# Reading a Minibinder Interface, Mutation by Mutation

The target is a DUF2846 domain-containing protein from *Pelomonas saccharophila*; DUF marks a domain of unknown function, and the sequence shown may be one domain of a longer protein. The binder is a 65-residue minibinder with one helix near its start and strands after it. All structures and outcomes described here are computed; none has been measured in a laboratory.

Target sequence: MESEAKQFVARPDVLTLYIVRSRWRDLVYRVAVSIDDGQPIQTVPNSFVRIRLSPGEHQVVLQWKDVRQVIIVRGATGSIAFLELAGSTGLFHTEYGWANVSDVDAKRKITAAHLIADLDSPT

Starting binder sequence: SLAALADAAAAAAERLPKGARFRFRHEGEPVDGRVLQRDRPGSVRLRVVYKKDDRRPRQLFVIVN

Co-folded model of the target and the binder:
Amino acid sequence: MESEAKQFVARPDVLTLYIVRSRWRDLVYRVAVSIDDGQPIQTVPNSFVRIRLSPGEHQVVLQWKDVRQVIIVRGATGSIAFLELAGSTGLFHTEYGWANVSDVDAKRKITAAHLIADLDSPT
Amino acid sequence: SLAALADAAAAAAERLPKGARFRFRHEGEPVDGRVLQRDRPGSVRLRVVYKKDDRRPRQLFVIVN
């Protein structure tokens, strides 16, 4: 499952979404991610999830404490979208948000990470 | 809704290259956007800045594949 997921093979009937967290030197926090108000996935550092979605628009939300960050992902059948969930450390706090990542960089980060969820979304 | 805003942003950014800035109105409010990445005409990453109810500007990222 994990090694097949790292081949990034598209499925012709779905939009495939990958969400990755790179390894973090100082951070071990779980950050909740949900799609279209679905059940949250608790993400951990150095991990990725794969989610097969219906084509069209999906609302992807991270939740960290009282902070909610939204990204809208739109895709056709057979497409693959990549998101990176990234944190930054300030002097007295940690913040999380969606990072801009190229497909090439996302694939590299996912290959170095561990699969923690592989989900089909109900249609 | 954010989905409607995302659709408007994708339309406003149609065919714009990486780095392009654009502006449009959504529900009577100005929205500023930037094309972060365009791999091909139908594959784009956008960032838009919008206001809701006179609050501080907020960001929305939009990915279209």

The target site centers on a strand running from Gln69 to Gly75. Its middle, Val70 to Val73, is greasy, and Arg74 adds a positive charge. Nearby lie the strand residues Ser79 to Leu83 and Trp98, the negatively charged Glu57, and a loop, Asn100 to Ser102, that leads into Asp103. A binder therefore meets hydrophobic surface, exposed strand backbone and a few charges. The starting design, the first current lead, has no reliably modelled placement on this surface.

## A6Q

This mutant replaces the small Ala6, on the binder's helix, with the longer, polar glutamine. The mutation is computed to be unfavorable, and the starting design remains the current lead. Neither version has a dependable modelled placement, so no contacts are available to explain the difference.

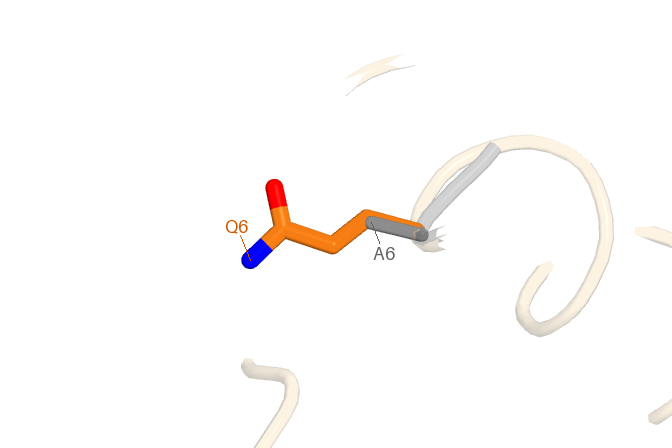
Close-up of A6Q with the old binder laid onto the new pose, the old side chain gray and the new one orange; no target residue, which would be blue, is close enough to be drawn. The close-ups each come from a single predicted structure, whose polar contacts are dashed; some don't hold up in repeat predictions, and the text doesn't count them.

## Q37R

Here Gln37, on the binder's second strand, becomes arginine. Predicted affinity increases by a large margin, and the mutant becomes the current lead. A dependable placement now appears, in which the Arg37 side chain hydrogen-bonds to the backbone of target Val101 and forms a salt bridge with target Asp103. Arginine's positive charge probably suits this acidic corner better than neutral glutamine does.

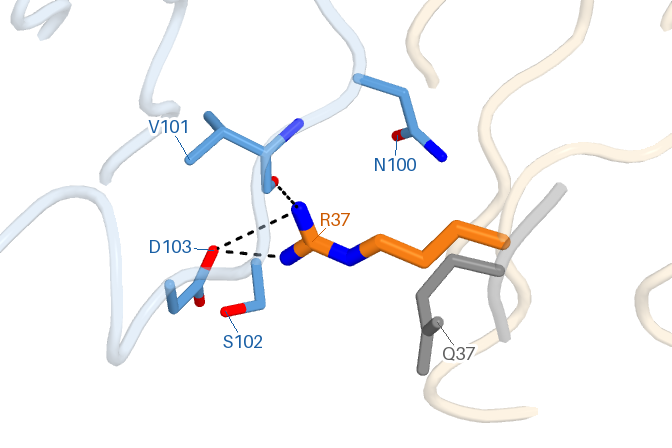
Close-up of Q37R with target residues Asn100, Val101, Ser102 and Asp103.

## R45M

Arg45, on the binder's third strand, is changed to methionine. Predicted affinity decreases, so the current lead keeps its arginine. In the lead, the Arg45 side chain hydrogen-bonds to the backbone of target Phe82; Met45 instead rests against target Asn100. Binder Arg37 gains a hydrogen bond to Asn100 but loses its salt bridge with Asp103, and binder Ile63 no longer touches Val73. Methionine's inability to replace the lost hydrogen bond is a likely part of the cost.

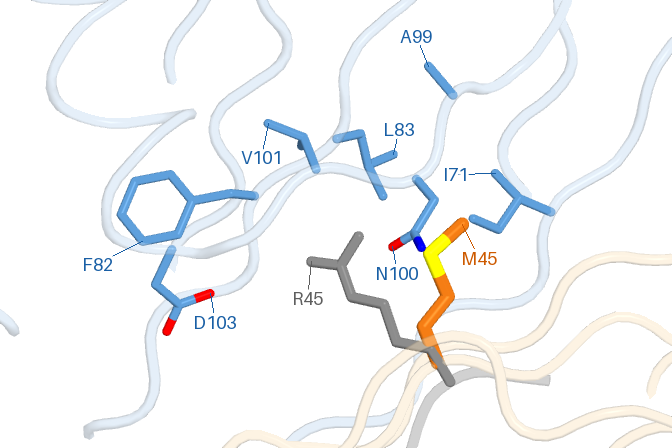
Close-up of R45M with target residues including Phe82, Asn100, Val101 and Asp103.

## L2F/Q59L/I63D

Three mutations arrive together: Leu2 on the helix to phenylalanine, and Gln59 and Ile63 on the fourth strand to leucine and aspartate. The combination is computed to be strongly unfavorable, and the current lead stands. There, Leu2 touches target Val70, Gln59 hydrogen-bonds to target Gln69, and Ile63 sits against Ile71, Val73 and Leu83 while pairing through its backbone with Ile72 and Arg74. The mutant has no reliable placement. A charge at position 63 would be a poor match for those greasy neighbors, but the trial cannot divide the blame.

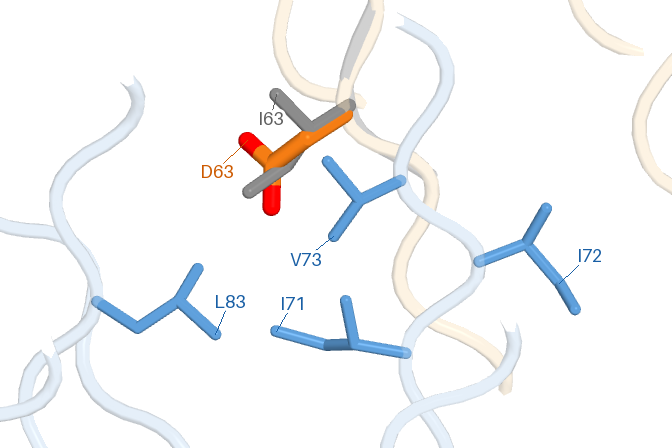
Close-up of I63D, the variant laid onto the earlier design's pose, with target residues Ile71, Ile72, Val73 and Leu83.

## D7R/F61E/N65Q

This mutant changes Asp7 on the helix to arginine, and Phe61 and Asn65 on the fourth strand to glutamate and glutamine. Predicted affinity decreases greatly; none of the three is carried forward. Asp7 had a salt bridge with target Arg74, though it also lay near the like-charged Glu57; Arg7 pairs with Glu57 instead. Phe61 loses its contacts with Ile71 and Trp98 and its backbone pairing with Val70 and Ile72, leaving Glu61 only a glancing contact with Val70. Residue 65 also loses its hydrogen bonds, and the whole binder moves. Swapping an aromatic ring for a charge probably hurts, though its share cannot be isolated.

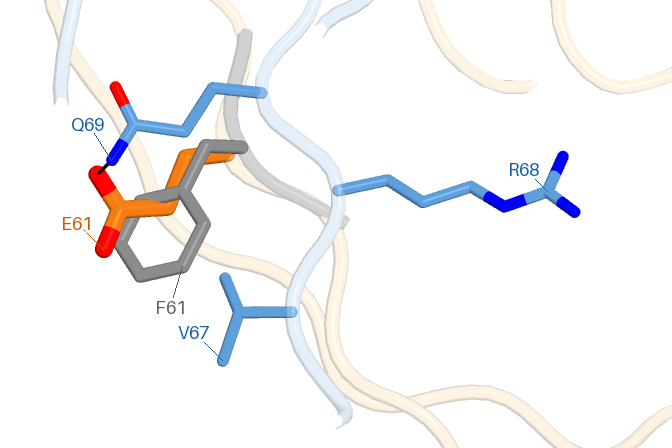
Close-up of F61E, the old binder laid onto the new pose, with target residues Val67, Arg68 and Gln69.

## D7E/R37Q/R45M

Asp7 becomes glutamate, Arg37 returns to glutamine and Arg45 becomes methionine. The set is computed to be strongly unfavorable, and the current lead is unchanged. No dependable placement remains, so the lead's contacts from Asp7 to Arg74, Arg37 to Val101 and Asp103, and Arg45 to Phe82 all disappear from view. Reversing position 37 is probably a major contributor, since that position alone separated the lead from the starting design.

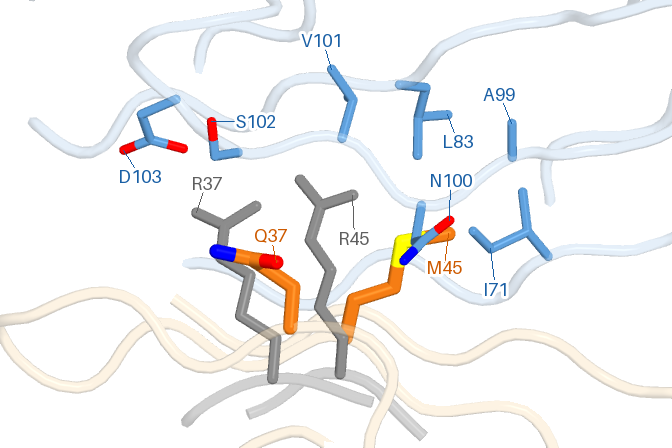
Close-up of R45M and R37Q with target residues including Asn100, Val101, Ser102 and Asp103.

## I63P

A single mutation puts proline at Ile63, in the middle of the binder's fourth strand. Predicted affinity decreases sharply, and isoleucine stays. Ile63 offers both a greasy side chain against target Ile71, Val73 and Leu83 and backbone hydrogen bonds with Ile72 and Arg74. With Pro63, no reliable placement is found. Proline lacks the backbone hydrogen that ordinary strand pairing uses, which plausibly explains the loss.

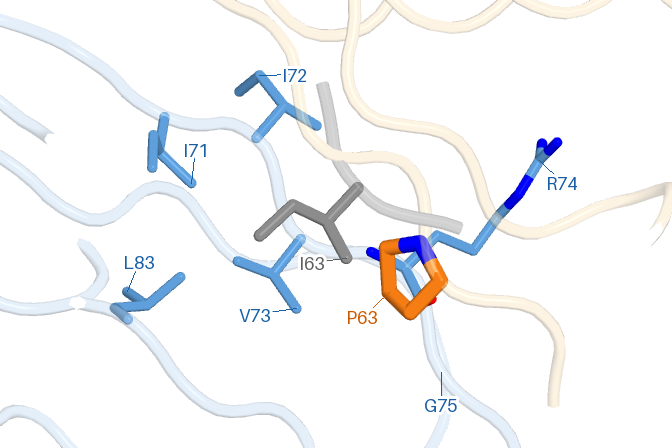
Close-up of I63P, the variant laid onto the earlier design's pose, with target residues including Ile71, Ile72, Val73 and Arg74.

## A6E/R37M/F61L

Ala6 on the helix becomes glutamate, Arg37 on the second strand methionine, and Phe61 on the fourth strand leucine. Together they are computed to be very unfavorable, leaving the current lead in place. Its Ala6 nestles against target Ile72, Arg37 holds Val101 and Asp103, and Phe61 covers Ile71 and Trp98. The mutant has no dependable placement to compare. Methionine cannot supply arginine's polar contacts, a likely part of the problem, but the three effects remain tangled.

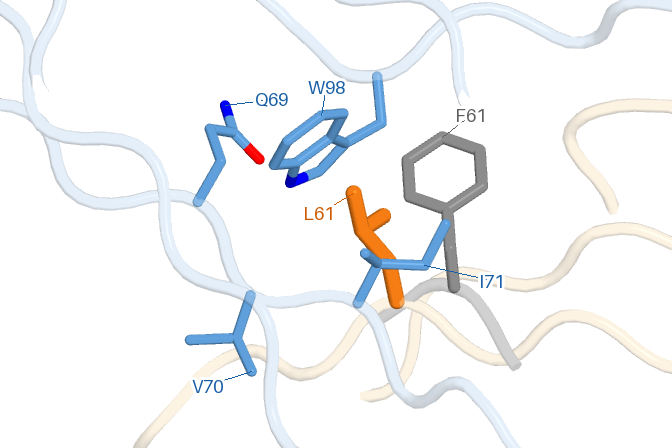
Close-up of F61L with target residues Gln69, Val70, Ile71 and Trp98.

## L2D

Leu2, near the start of the helix, is replaced by aspartate alone. Predicted affinity decreases by a large margin, so leucine is retained. Leu2 rests against target Val70, whereas Asp2 yields no reliable placement. A negative charge is probably unwelcome where one greasy side chain meets another.

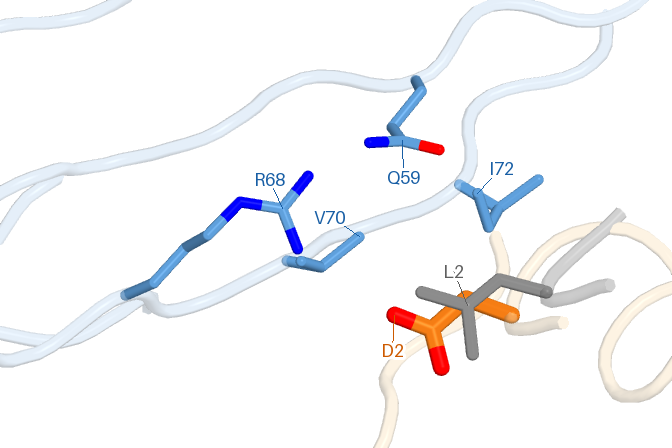
Close-up of L2D with target residues Gln59, Arg68, Val70 and Ile72.

## L2W/A10P/N65S

This mutant combines tryptophan at Leu2, proline at Ala10 farther along the helix, and serine at Asn65, the binder's last residue. It is computed to be highly unfavorable, and the current lead persists. In that lead, Leu2 touches Val70, Ala10 only grazes Arg74, and Asn65 bonds to the backbones of Arg74 and Ile80. None of these contacts can be followed into the mutant, which lacks a dependable placement. Proline often disrupts helices, so A10P may contribute, but nothing here isolates it.

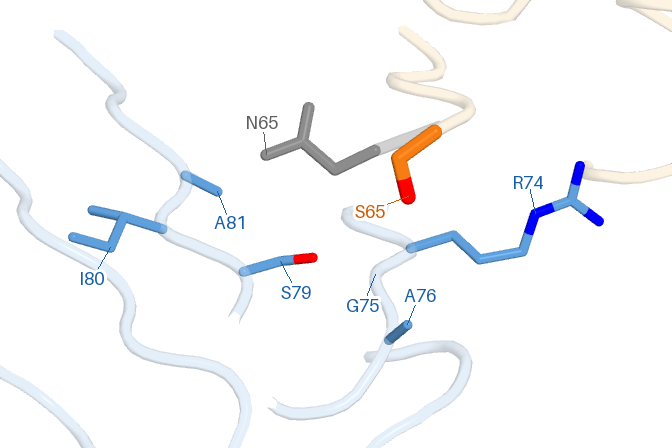
Close-up of N65S with target residues including Arg74, Ala76, Ile80 and Ala81.

## D7R/I63P/V64L

Asp7 on the helix becomes arginine, while Ile63 and its neighbor Val64 on the fourth strand become proline and leucine. Predicted affinity decreases greatly, and nothing is carried forward. The lead's Asp7 salt bridge to Arg74, its Ile63 contacts and the touch of Val64 on Arg74 have no counterpart in a reliable placement. I63P was just as damaging in kind by itself, so it probably accounts for much of this result; the other two remain unresolved.

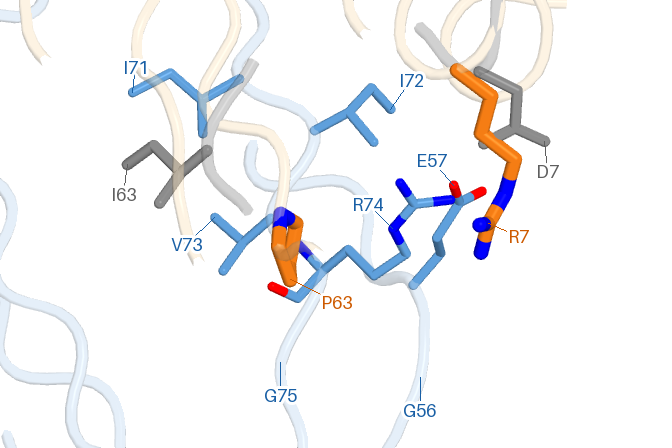
Close-up of I63P and D7R, the variant laid onto the earlier design's pose, with target residues including Glu57, Ile71, Ile72 and Arg74.

## N65Q

Asn65, at the end of the fourth strand, becomes glutamine, one carbon longer. The mutation is computed to be favorable, and this mutant becomes the current lead. Both residues pair through their backbone with target Arg74 and reach the backbone of Ile80 through their side chain. Gln65 adds backbone pairing with Ala76 and contact with Ala81. The longer side chain probably helps it cover more surface without giving up polarity.

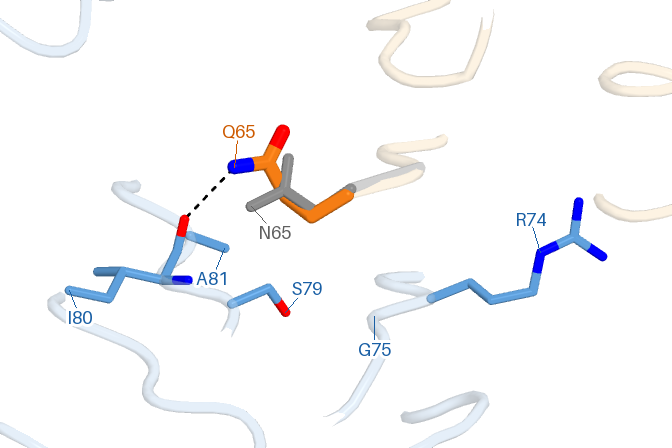
Close-up of N65Q with target residues Arg74, Gly75, Ser79, Ile80 and Ala81.

## K18E

Lys18, in a binder loop, changes from positive to negative as glutamate. Predicted affinity is essentially unchanged, and the current lead keeps lysine. Neither side chain has a lasting contact with the target, which fits the neutral result.

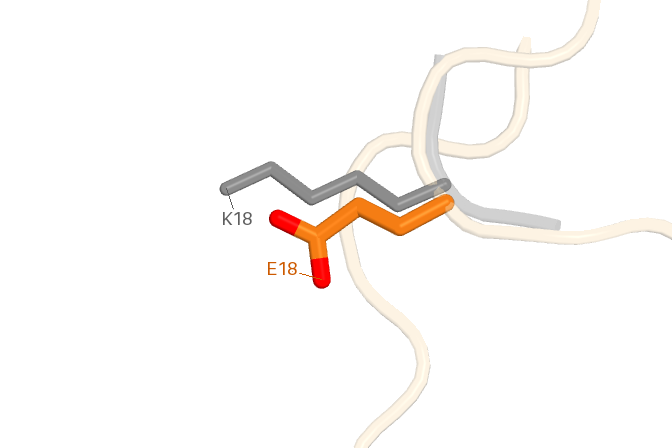
Close-up of K18E; no target residue is close enough to be drawn.

## L60M

Leu60, on the fourth strand, becomes methionine. Predicted affinity decreases, so leucine remains in the current lead. Leu60 lies against target Val70 and Ile72; Met60 keeps only the Val70 contact. Both side chains are hydrophobic, so the likelier issue is lost coverage rather than a clash of polarity.

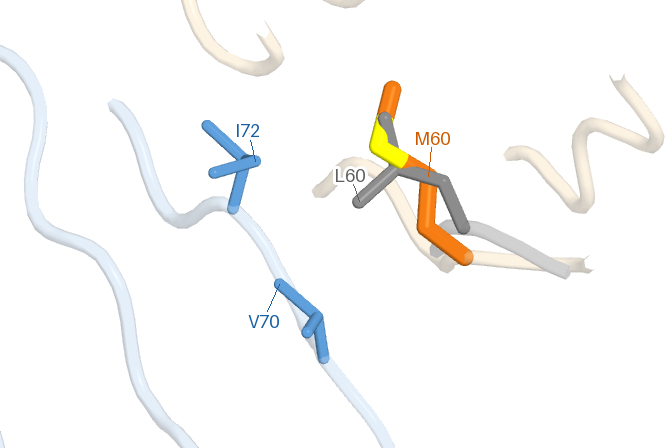
Close-up of L60M with target residues Val70 and Ile72.

## R45L/P57K/V64I

Arg45 on the third strand becomes leucine, while Pro57 and Val64 on the fourth become lysine and isoleucine. Predicted affinity increases, and all three mutations enter the current lead. Leu45 trades the hydrogen bond to Phe82's backbone for contact with target Asn100. Ile64 lies more firmly against Arg74 than valine did, while residue 57 has no lasting target contact either way. Binder Leu36, through its backbone, and Arg37 both gain hydrogen bonds to Asn100, though Arg37 loses its salt bridge with Asp103. Isoleucine's extra bulk may help, but the gain belongs to the set.

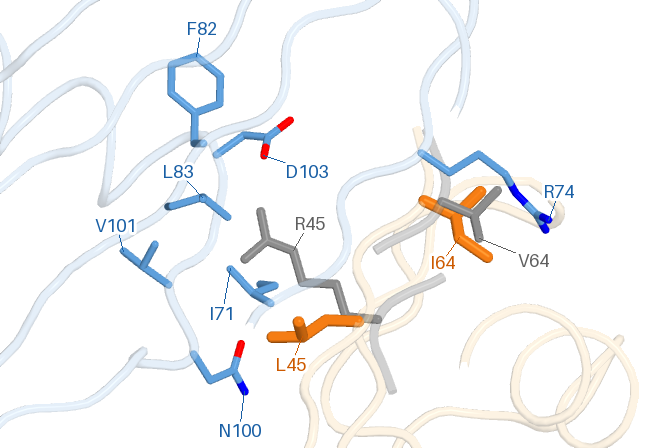
Close-up of R45L and V64I with target residues including Arg74, Phe82, Asn100 and Asp103.

## A10E

Ala10, on the helix, becomes glutamate. The change is computed to be strongly unfavorable, and alanine stays in the current lead. Glu10 actually gains a salt bridge with target Arg74, which Ala10 merely brushed, while Arg37 loses its contact with Ser102. These contacts do not explain so large a drop; a new salt bridge is no guarantee of a better prediction.

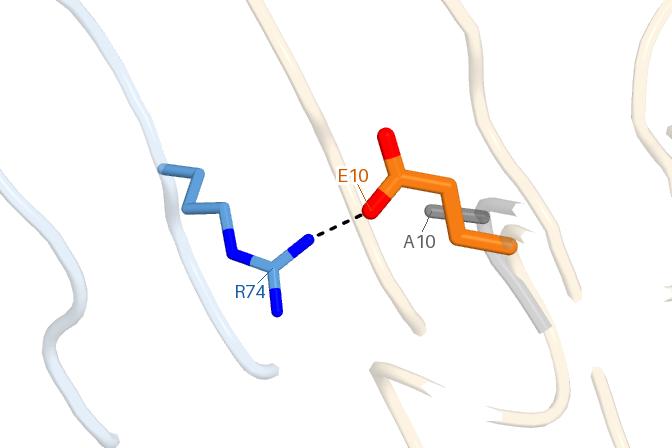
Close-up of A10E with target residue Arg74.

## K18E, revisited

The loop mutation from Lys18 to glutamate is now made on the newer lead. This time predicted affinity increases, and the mutant becomes the current lead. Residue 18 still has no lasting target contact before or after, so the interface offers no explanation for the gain or for its absence earlier.

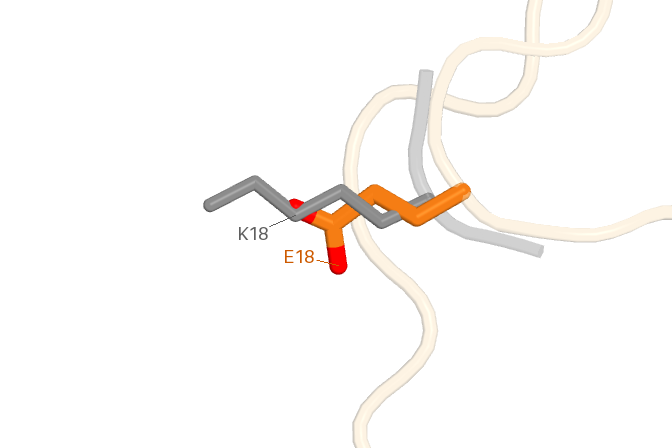
Close-up of K18E on the newer lead; no target residue is close enough to be drawn.

## The final design

This last mutant is the overall best, with a large predicted improvement over the starting design. It carries Q37R, N65Q, R45L, P57K, V64I and K18E.

Final binder sequence: SLAALADAAAAAAERLPEGARFRFRHEGEPVDGRVLRRDRPGSVLLRVVYKKDDRRKRQLFVIIQ

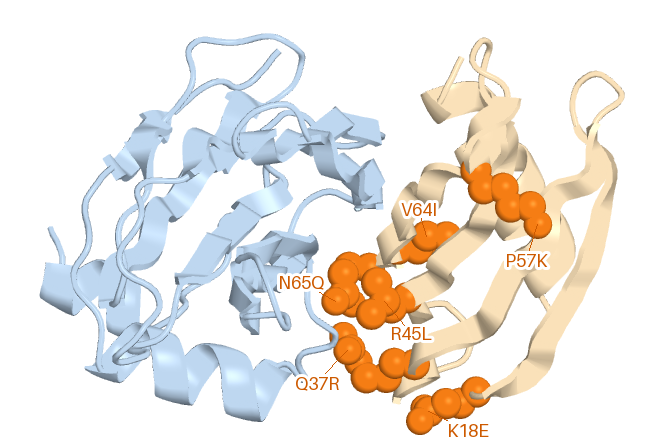
The whole final complex, with the target pale blue, the binder pale orange, and the side chains that differ from the start shown as orange spheres.

## What this target wants from a binder

The predictions favor a binder whose fourth strand pairs with the target strand from Val70 to Arg74. Phe61 and Ile63 combine backbone pairing with hydrophobic side chains, and Leu60 adds cover over Val70 and Ile72. Proline at 63 is clearly disfavored; charges at 61 and 63 look risky, though they were tried only in combinations. At 65, glutamine is preferred to asparagine, and isoleucine at 64 belongs to a favorable set.

On the helix, position 2 wants a greasy residue such as leucine, not aspartate. Small alanines suit positions 6 and 10, where the larger polar or charged replacements tried alone score worse. Asp7 pairs with Arg74 despite nearby Glu57, but its replacements were never tested alone.

Position 37 has the clearest polar requirement: arginine, facing the loop from Asn100 to Ser102. Its salt bridge with Asp103 seems dispensable, since a better-predicted lead lacks it. Position 45 depends on context: methionine alone is unfavorable, while leucine appears in a favorable set. Finally, Lys18 shows that a residue away from the interface can still shift a prediction, for reasons the contacts do not reveal.